The target was an acylphosphatase from a Dependentiae bacterium. Its site combined a helix rich in charged residues, neighbouring strands with hydrophobic side chains, and a short acidic loop. The binder was a nanobody, numbered here sequentially along its chain, as is the target.

Target sequence: MKKCLKIMFSGDIPENFLKKSVQKYAQDLEIEGTAQHISSDQGVKIIACGLIETVEELLDVIHKEAAKIGIEDIQIEPFIKEKDYRGVFRIIE

Starting nanobody: DVQLQASGGGSVQAGGSLRLSCVASQNISDFYAIGWYRQVPGSQRERVALILPRSIDYAGSVEGRFTISRDNAKNSIYLQMNNLKPEDSAVYYCRALLNRTYWGQGTQVTVSS

Predicted structure:
């Protein structure tokens, strides 16, 4: 069964965080979706869709990676997927 | 809205033990994360122990001494704190992550040398 999450947080986020700490793990877990910086809040938005177990594992990784850079306040919003990401996780911009 | 009520704090001598409890106002099996943070005045809150969907994550400074657990039937989590040290003195907060982060009121832990 597949699950989609929108994951958002803000703070002092390194430029390469999404590439090194999110995209790499999402691809290894065969999770599709996107990640992008959000300039208005100095934050990030991550869309992750995949099998429930793999999305849960990515969430574990995101919590741990965010904690390393001092970020503990994370917002999660489940949603019903309307778009096909074609099995790819990519960074927008 | 999620309400979290923490209890079990107090004063102990170094080497002692305390058990913290946190009761949630709804079913904790729905949370994406639930656990304990602590704060010393003048500092940011720091993670102590966090139950994640696939793992439990402890801060290095408490690993081996603290144990987090959950009881879904009671909508509760616990923090068993053994071999307490003066540097463990802080206000302890429980935290839950559902659609956003929710914080409980703190409970003071004071460890004297």
């Amino acid at each position: 069964m597949k699950k989609c999450l929108k994951i958002m947080f803000s703070g002092d986020i390194p430029e390469n965080f999404l590439k090194k700490s999110v995209q790499k793990y999402a691809q290894d877990l065969e999770i599709e979706g996107t990640a992008q910086h959000i300039s208005s809040d100095q934050g990030v938005k991550i869309i992750a869709c995949g099998l429930i177990e793999t999305v849960e594992e990515l969430l574990d990784v995101i919590h741990k990676e965010a904690a390393k850079i001092g970020i503990e306040d994370i917002q999660i919003e489940p949603f019903i997927k309307e778009k096909d990401y074609r099995g790819v996780f990519r960074i927008i911009e | 809205d999620v309400q979290l009520q923490a209890s079990g704090g107090g004063s102990v001598q170094a080497g002692g033990s305390l058990r913290l409890s946190c009761v949630a106002s709804q079913n904790i099996s729905d949370f994406y994360a639930i656990g304990w943070y602590r704060q010393v005045p003048g500092s940011q809150r720091e993670r102590v122990a966090l139950i994640l969907p696939r793992s439990i994550d402890y801060a290095g400074s408490v690993e081996g001494r603290f144990t987090i657990s959950r009881d879904n039937a009671k909508n509760s989590i616990y923090l068993q704190m053994n071999n307490l040290k003066p540097e463990d003195s802080a206000v302890y907060y429980c935290r839950a992550l559902l659609n956003r982060t929710y914080w409980g009121q703190g409970t003071q832990v004071t460890v004297s040398s």

Nothing was measured: the structures were predicted, and each effect on binding was a computational judgement of the modelled interface.

At the start, the nanobody's CDR2 lay along the target helix from E53 to K64. Its CDR1 residue Y32 rested on target L5, L59 and I76, and its CDR3 reached target H63, the loop at E72 and D73, and the strand at I74 and I76. Each round altered the parent sequence, meaning the best design up to that point.

In round 1, the S55K and R100K variant was predicted to be a weaker binder than the parent sequence. In CDR2, S55 had hydrogen-bonded to target D60 and K64, while R100 in CDR3 had only grazed target I74. The variant could not be placed confidently on the target, and this round alone could not separate the changes.

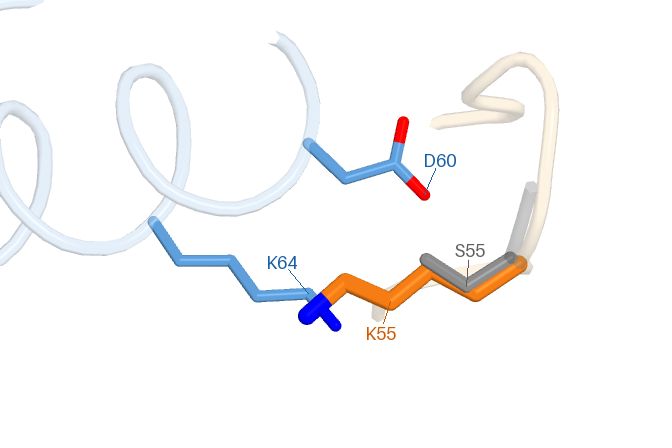
S55K laid onto the parent's pose near target D60 and K64, with the old side chain gray, the new one orange and target residues blue. Each close-up shows one of several predicted models, with close polar atoms joined by dashes; the text follows the consensus of the predictions, so the two can differ.

Round 2 tested S55K alone, and the computed verdict was that it destabilized binding. Again no reliable pose emerged. A small hydroxyl can bond to both an acid and an amine, whereas a lysine was probably too long for this spot and would bring positive charge close to target K64. The parent kept S55.

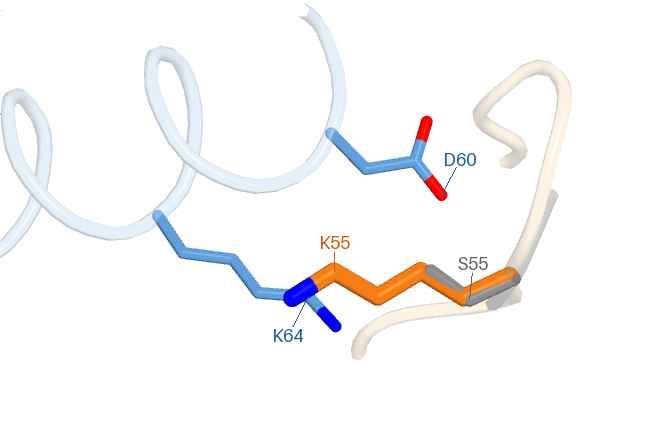
S55K laid onto the parent's pose beside target D60 and K64.

In round 3, L97G was predicted to enhance affinity compared with the parent sequence. This CDR3 leucine had lain against target H63, I74 and I76, and glycine made no lasting contact. However, binder L98 gained a backbone hydrogen bond with target I76, and binder P53 now touched target L59. A more flexible loop may have settled better against the strand. L97G was carried forward.

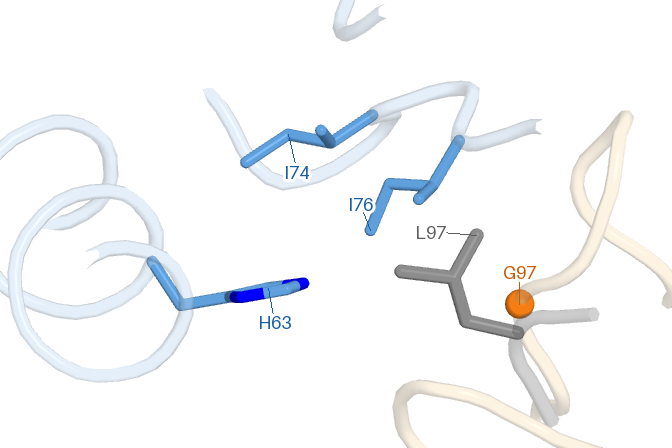
L97G with target H63, I74 and I76.

In round 4, L52D with R95Y made predicted binding much weaker. L52 in CDR2 had covered target D60, H63 and K64, and R95 in CDR3 had hydrogen-bonded to the backbone of target E72. The variant's position was uncertain. An aspartate beside target D60 could be repelled, and tyrosine lacks arginine's flexible reach, but neither change was tested alone.

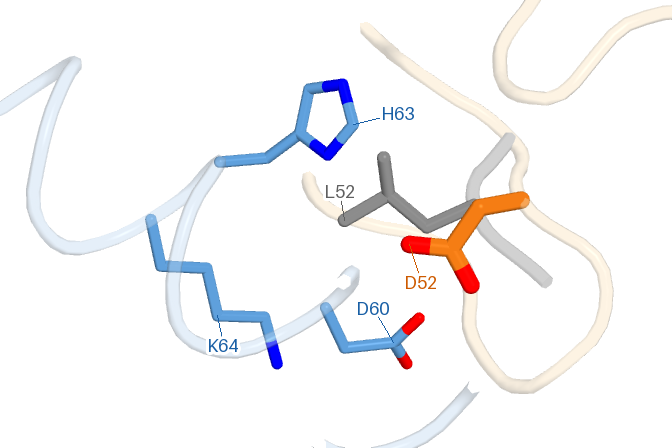
L52D laid onto the parent's pose near target D60, H63 and K64.

Round 5 changed the binder by R54K, and predicted binding was impaired. This CDR2 arginine had lain across target E53, E56, E57 and D60, forming a salt bridge with E56 and a backbone hydrogen bond to D60. Lysine kept both bonds and added a salt bridge to target E53, but lost touch with E57. Charge alone was apparently not enough, and arginine's broad guanidinium group may have covered the acidic patch better.

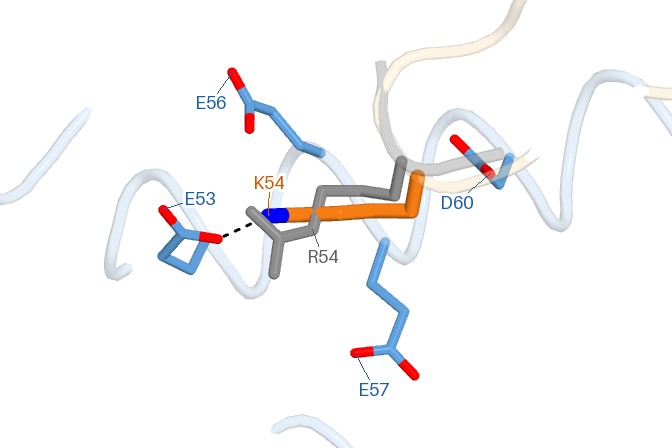
R54K among target E53, E56, E57 and D60.

Round 6 evaluated L50V with N99V, and the result was modelled as a far looser binder than the parent sequence. L50 in CDR2 had just brushed target H63, and N99 in CDR3 had made a backbone-to-backbone hydrogen bond with target I76. No dependable pose remained. Valine could in principle make the same bond, so the old contacts did not readily explain the loss.

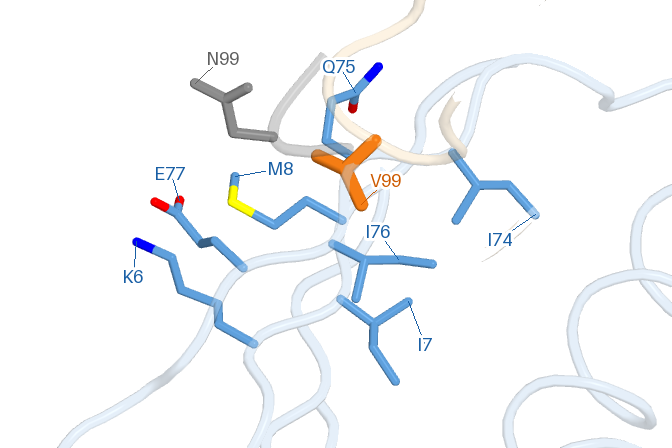
N99V laid onto the parent's pose near target residues including M8, I74, Q75 and I76.

In round 7, the Y32A and L52N variant was predicted to be a much weaker binder. Binder Y32 had covered target L5, L59 and I76, and binder L52 had rested on target D60, H63 and K64. The model could not settle on a placement. Both changes removed nonpolar surface, a plausible cause, although their shares were unknown.

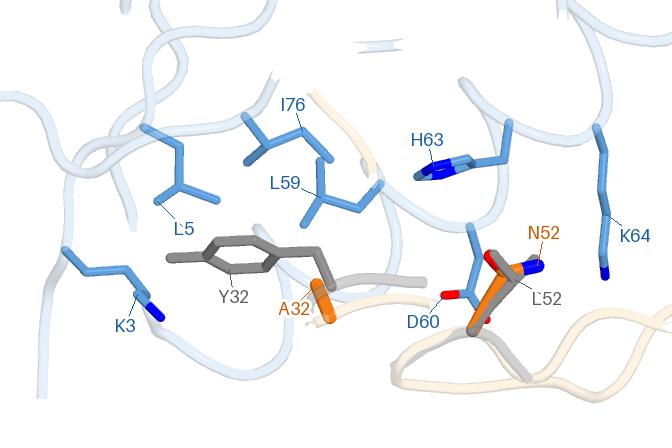
Y32A and L52N laid onto the parent's pose near target L5, L59, D60, H63, K64 and I76.

For R54H in round 8, the computed verdict was strongly destabilizing. Arginine's contacts along target E53, E56, E57 and D60 gave way to an uncertain pose. Histidine is shorter and mostly uncharged at neutral pH, so it probably offered these acids neither the reach nor the charge they favored.

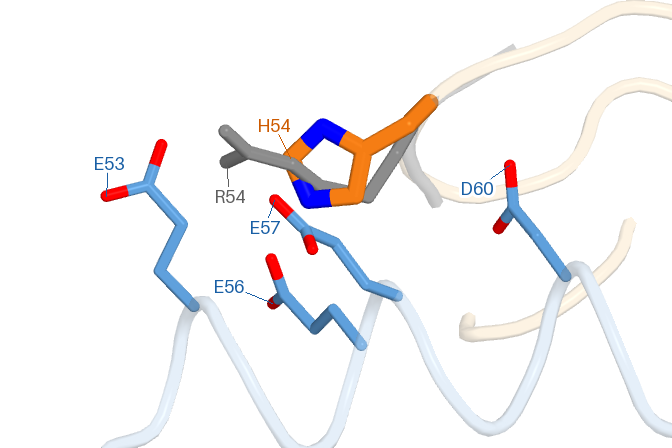
R54H with target E53, E56, E57 and D60.

In round 9, Y32R with S55G was predicted to reduce affinity sharply relative to the parent sequence. The first change put a charge where tyrosine had met target L5, L59 and I76. The second removed the hydroxyl that had served target D60 and K64. Either could have contributed, and no trustworthy complex was modelled.

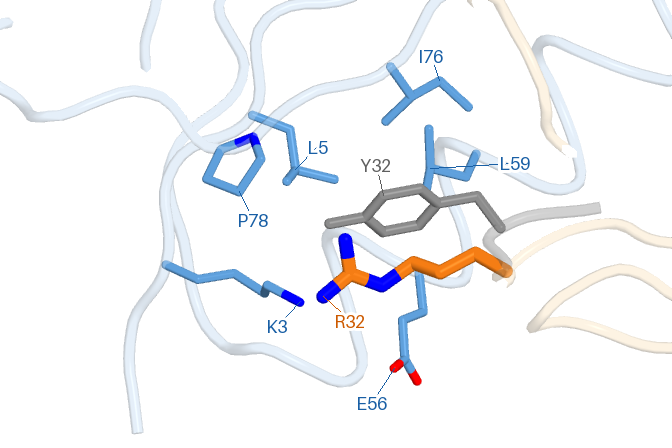
Y32R laid onto the parent's pose near target K3, L5, L59 and I76.

In round 10, R54Y made predicted binding far weaker. The nanobody no longer had a well-defined position. Tyrosine is large but neutral, and could not replace the salt bridge to target E56. Together with the lysine and histidine results, this suggested that binder position 54 needed both positive charge and arginine's shape.

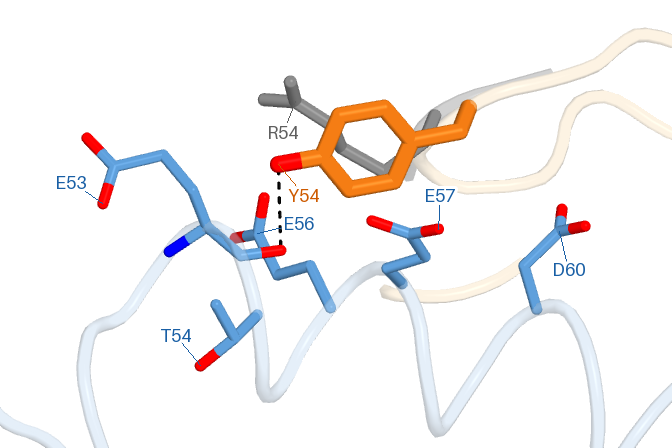
R54Y with target E53, E56, E57 and D60.

Round 11 changed the binder by P53A, with essentially no net effect on predicted binding. In CDR2, proline had touched target E56 and L59. Alanine kept only E56 of these but gained a backbone hydrogen bond to target D60, plausibly through the amide hydrogen that proline lacks. Binder Y32 left target L5, met H63 and bonded to the L59 backbone, while binder L98 lost its bond to target I76. Gains and losses seemed to cancel, and the parent kept P53.

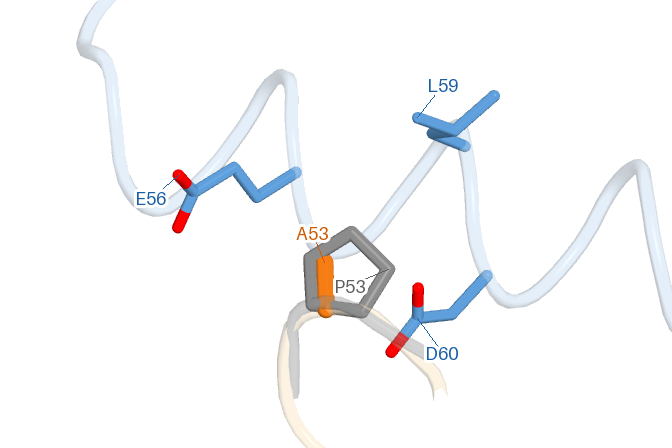
P53A beside target E56, L59 and D60.

Round 12 evaluated L50H with R54Y, giving a binder predicted to be much looser than the parent sequence. Binder L50 had had only slight contact with target H63, whereas binder R54 had spanned the helix's acidic patch. The pose was again unresolved. R54Y had already caused a large loss alone, so little could be learned about L50H.

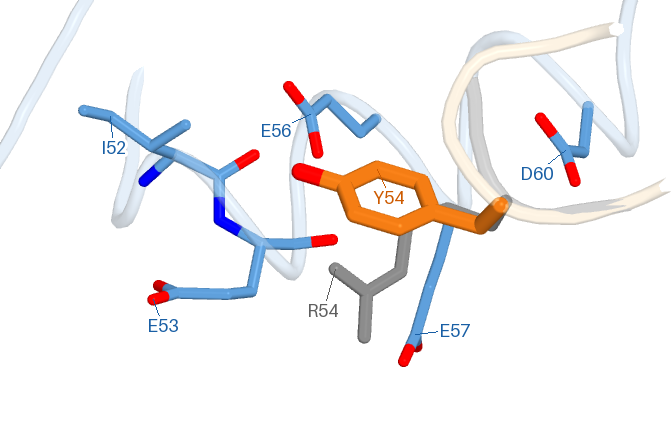
R54Y laid onto the parent's pose near target E53, E56, E57 and D60.

In round 13, the Y32K variant was predicted to be a far weaker binder. It had no reliable pose, and as a single change it tied the loss to binder position 32. A thin, charged side chain was probably a poor substitute for a flat ring against target L5, L59 and I76, particularly with target K3 nearby.

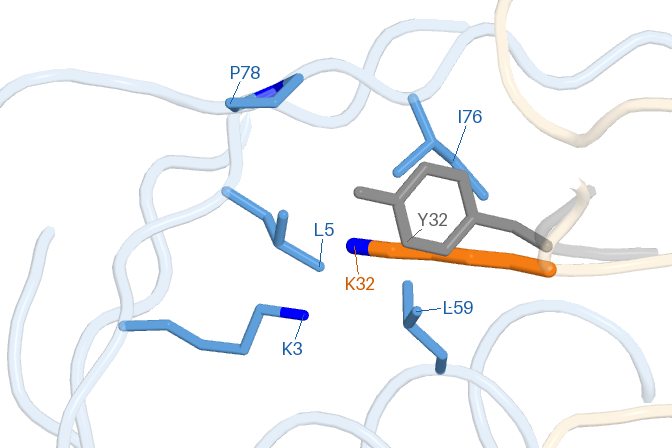
Y32K laid onto the parent's pose near target K3, L5, L59 and I76.

For Y32I with T101K in round 14, the computed verdict was heavily destabilizing. Isoleucine kept a hydrophobic group for target L5, L59 and I76 but gave up the ring. In CDR3, lysine replaced a threonine that had hydrogen-bonded to target D73. Both looked chemically reasonable, yet the variant could not be placed with confidence, and the cause remained open.

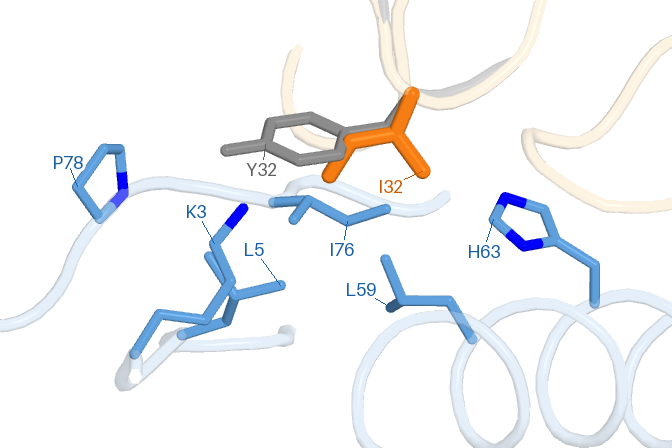
Y32I laid onto the parent's pose near target L5, L59, H63 and I76.

In round 15, Y32H with P53R was predicted to enhance affinity over the parent sequence. Histidine kept a ring against target L59 and I76, although it lost L5. Arginine gave up proline's contact with target L59 but formed a salt bridge with E56 and a backbone hydrogen bond to D60. Binder R45 took over from Y37 at target E72, binder T101 gained contacts with target D73 and the I74 backbone, and binder L98 lost its bond to target I76. Added positive charge suited the acidic helix, but this round could not divide the credit. Both changes were carried forward.

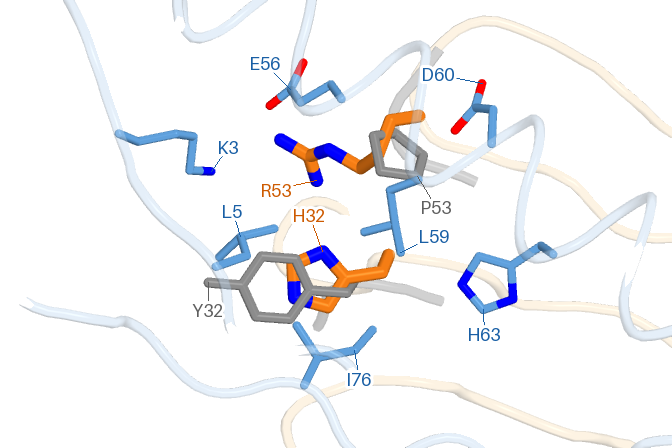
Y32H and P53R with target L5, E56, L59, D60, H63 and I76.

In round 16, H32Y with G97L made predicted binding stronger. Both restored starting residues: tyrosine regained target L5, and leucine again met target H63, I74 and I76. Binder L50 and R95 also engaged H63 as binder A33 left it, and binder T101 added a backbone-to-backbone bond with target I74. Fuller hydrophobic coverage may have helped, but since glycine had been favored in round 3, leucine's own contribution was uncertain. This variant became the parent sequence.

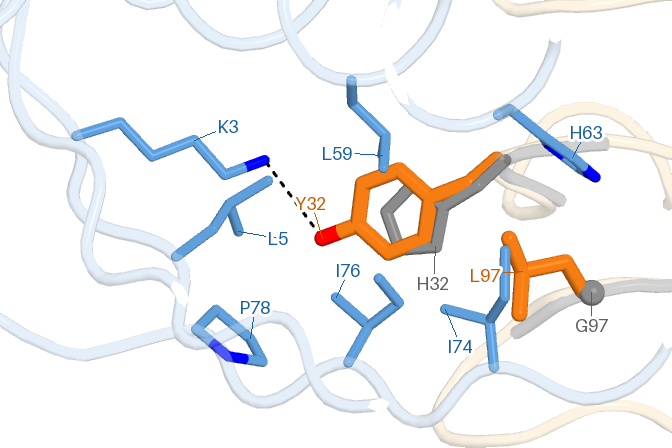
H32Y and G97L with target L5, L59, H63, I74 and I76.

Round 17 changed the binder by Y32D and T101V, and predicted binding was severely impaired. Aspartate put a short, charged group against target L5, L59 and I76. Valine resembles threonine in shape but lacks the hydroxyl that had bonded to the backbone of target I74. No convincing pose was found, and either change might have been responsible.

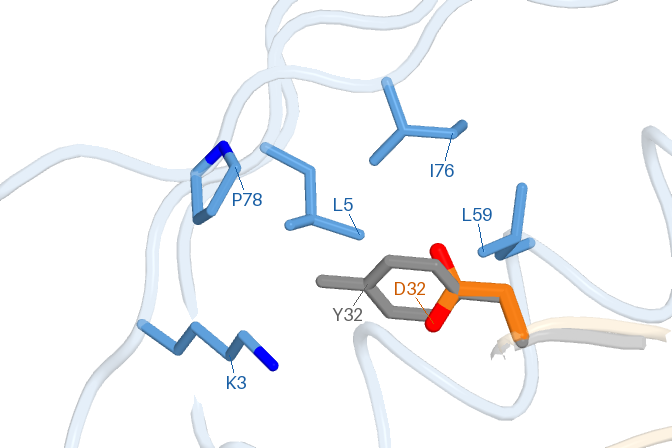
Y32D laid onto the parent's pose near target K3, L5, L59 and I76.

Round 18 evaluated D57I with N99V, and the result was computed to be a far looser binder than the parent sequence. D57 in CDR2 had rested against target K64, where its negative charge was probably welcome, and binder N99 had shared a backbone hydrogen bond with target I76. The placement was unreliable. N99V had now appeared in two large losses, but never alone.

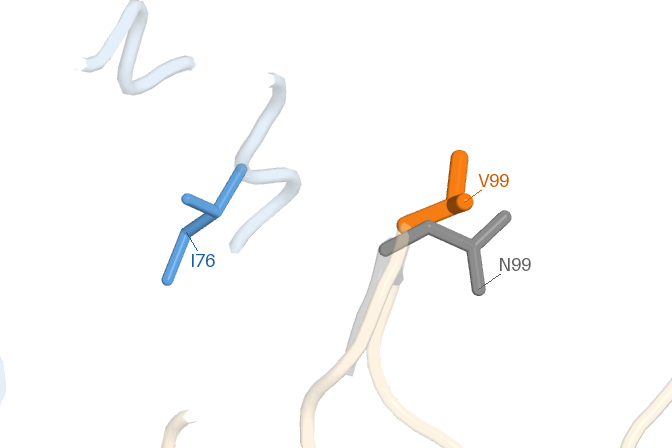
N99V beside target I76.

The best design overall came from round 16: DVQLQASGGGSVQAGGSLRLSCVASQNISDFYAIGWYRQVPGSQRERVALILRRSIDYAGSVEGRFTISRDNAKNSIYLQMNNLKPEDSAVYYCRALLNRTYWGQGTQVTVSS

It was predicted to bind far better than the starting nanobody, with moderate confidence in its interface. Because the other accepted changes had been reversed, it differed from the start only by P53R, which isolated that change as the source of the net gain. Alanine there had made the same backbone bond to target D60 without benefit, so arginine's side chain and its salt bridge to target E56 were the likely reason.

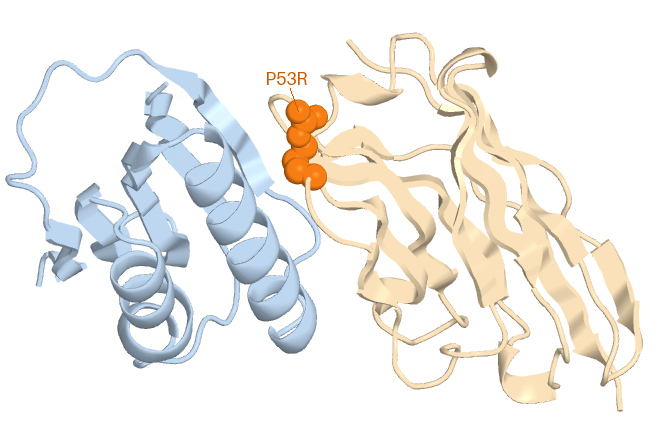
The final complex, with the target pale blue, the binder pale orange and the side chain that differs from the start, R53, as orange spheres.

Overall, the predictions favored arginines at binder positions 53 and 54 against the acidic helix, a small hydroxyl at 55 between target D60 and K64, and a ring at 32, tyrosine in the best design, over target L5, L59 and I76. They favored avoiding lysine at 32 or 55, and lysine, histidine or tyrosine at 54. Position 97 accommodated glycine or leucine in different backgrounds.

Support for the other positions came only from paired changes. There the predictions favored keeping the binder's nonpolar L50 and L52 near target H63, its acidic D57 beside target K64, and its polar R95, N99 and T101 to hydrogen-bond along the target's loop and strand from E72 to I76.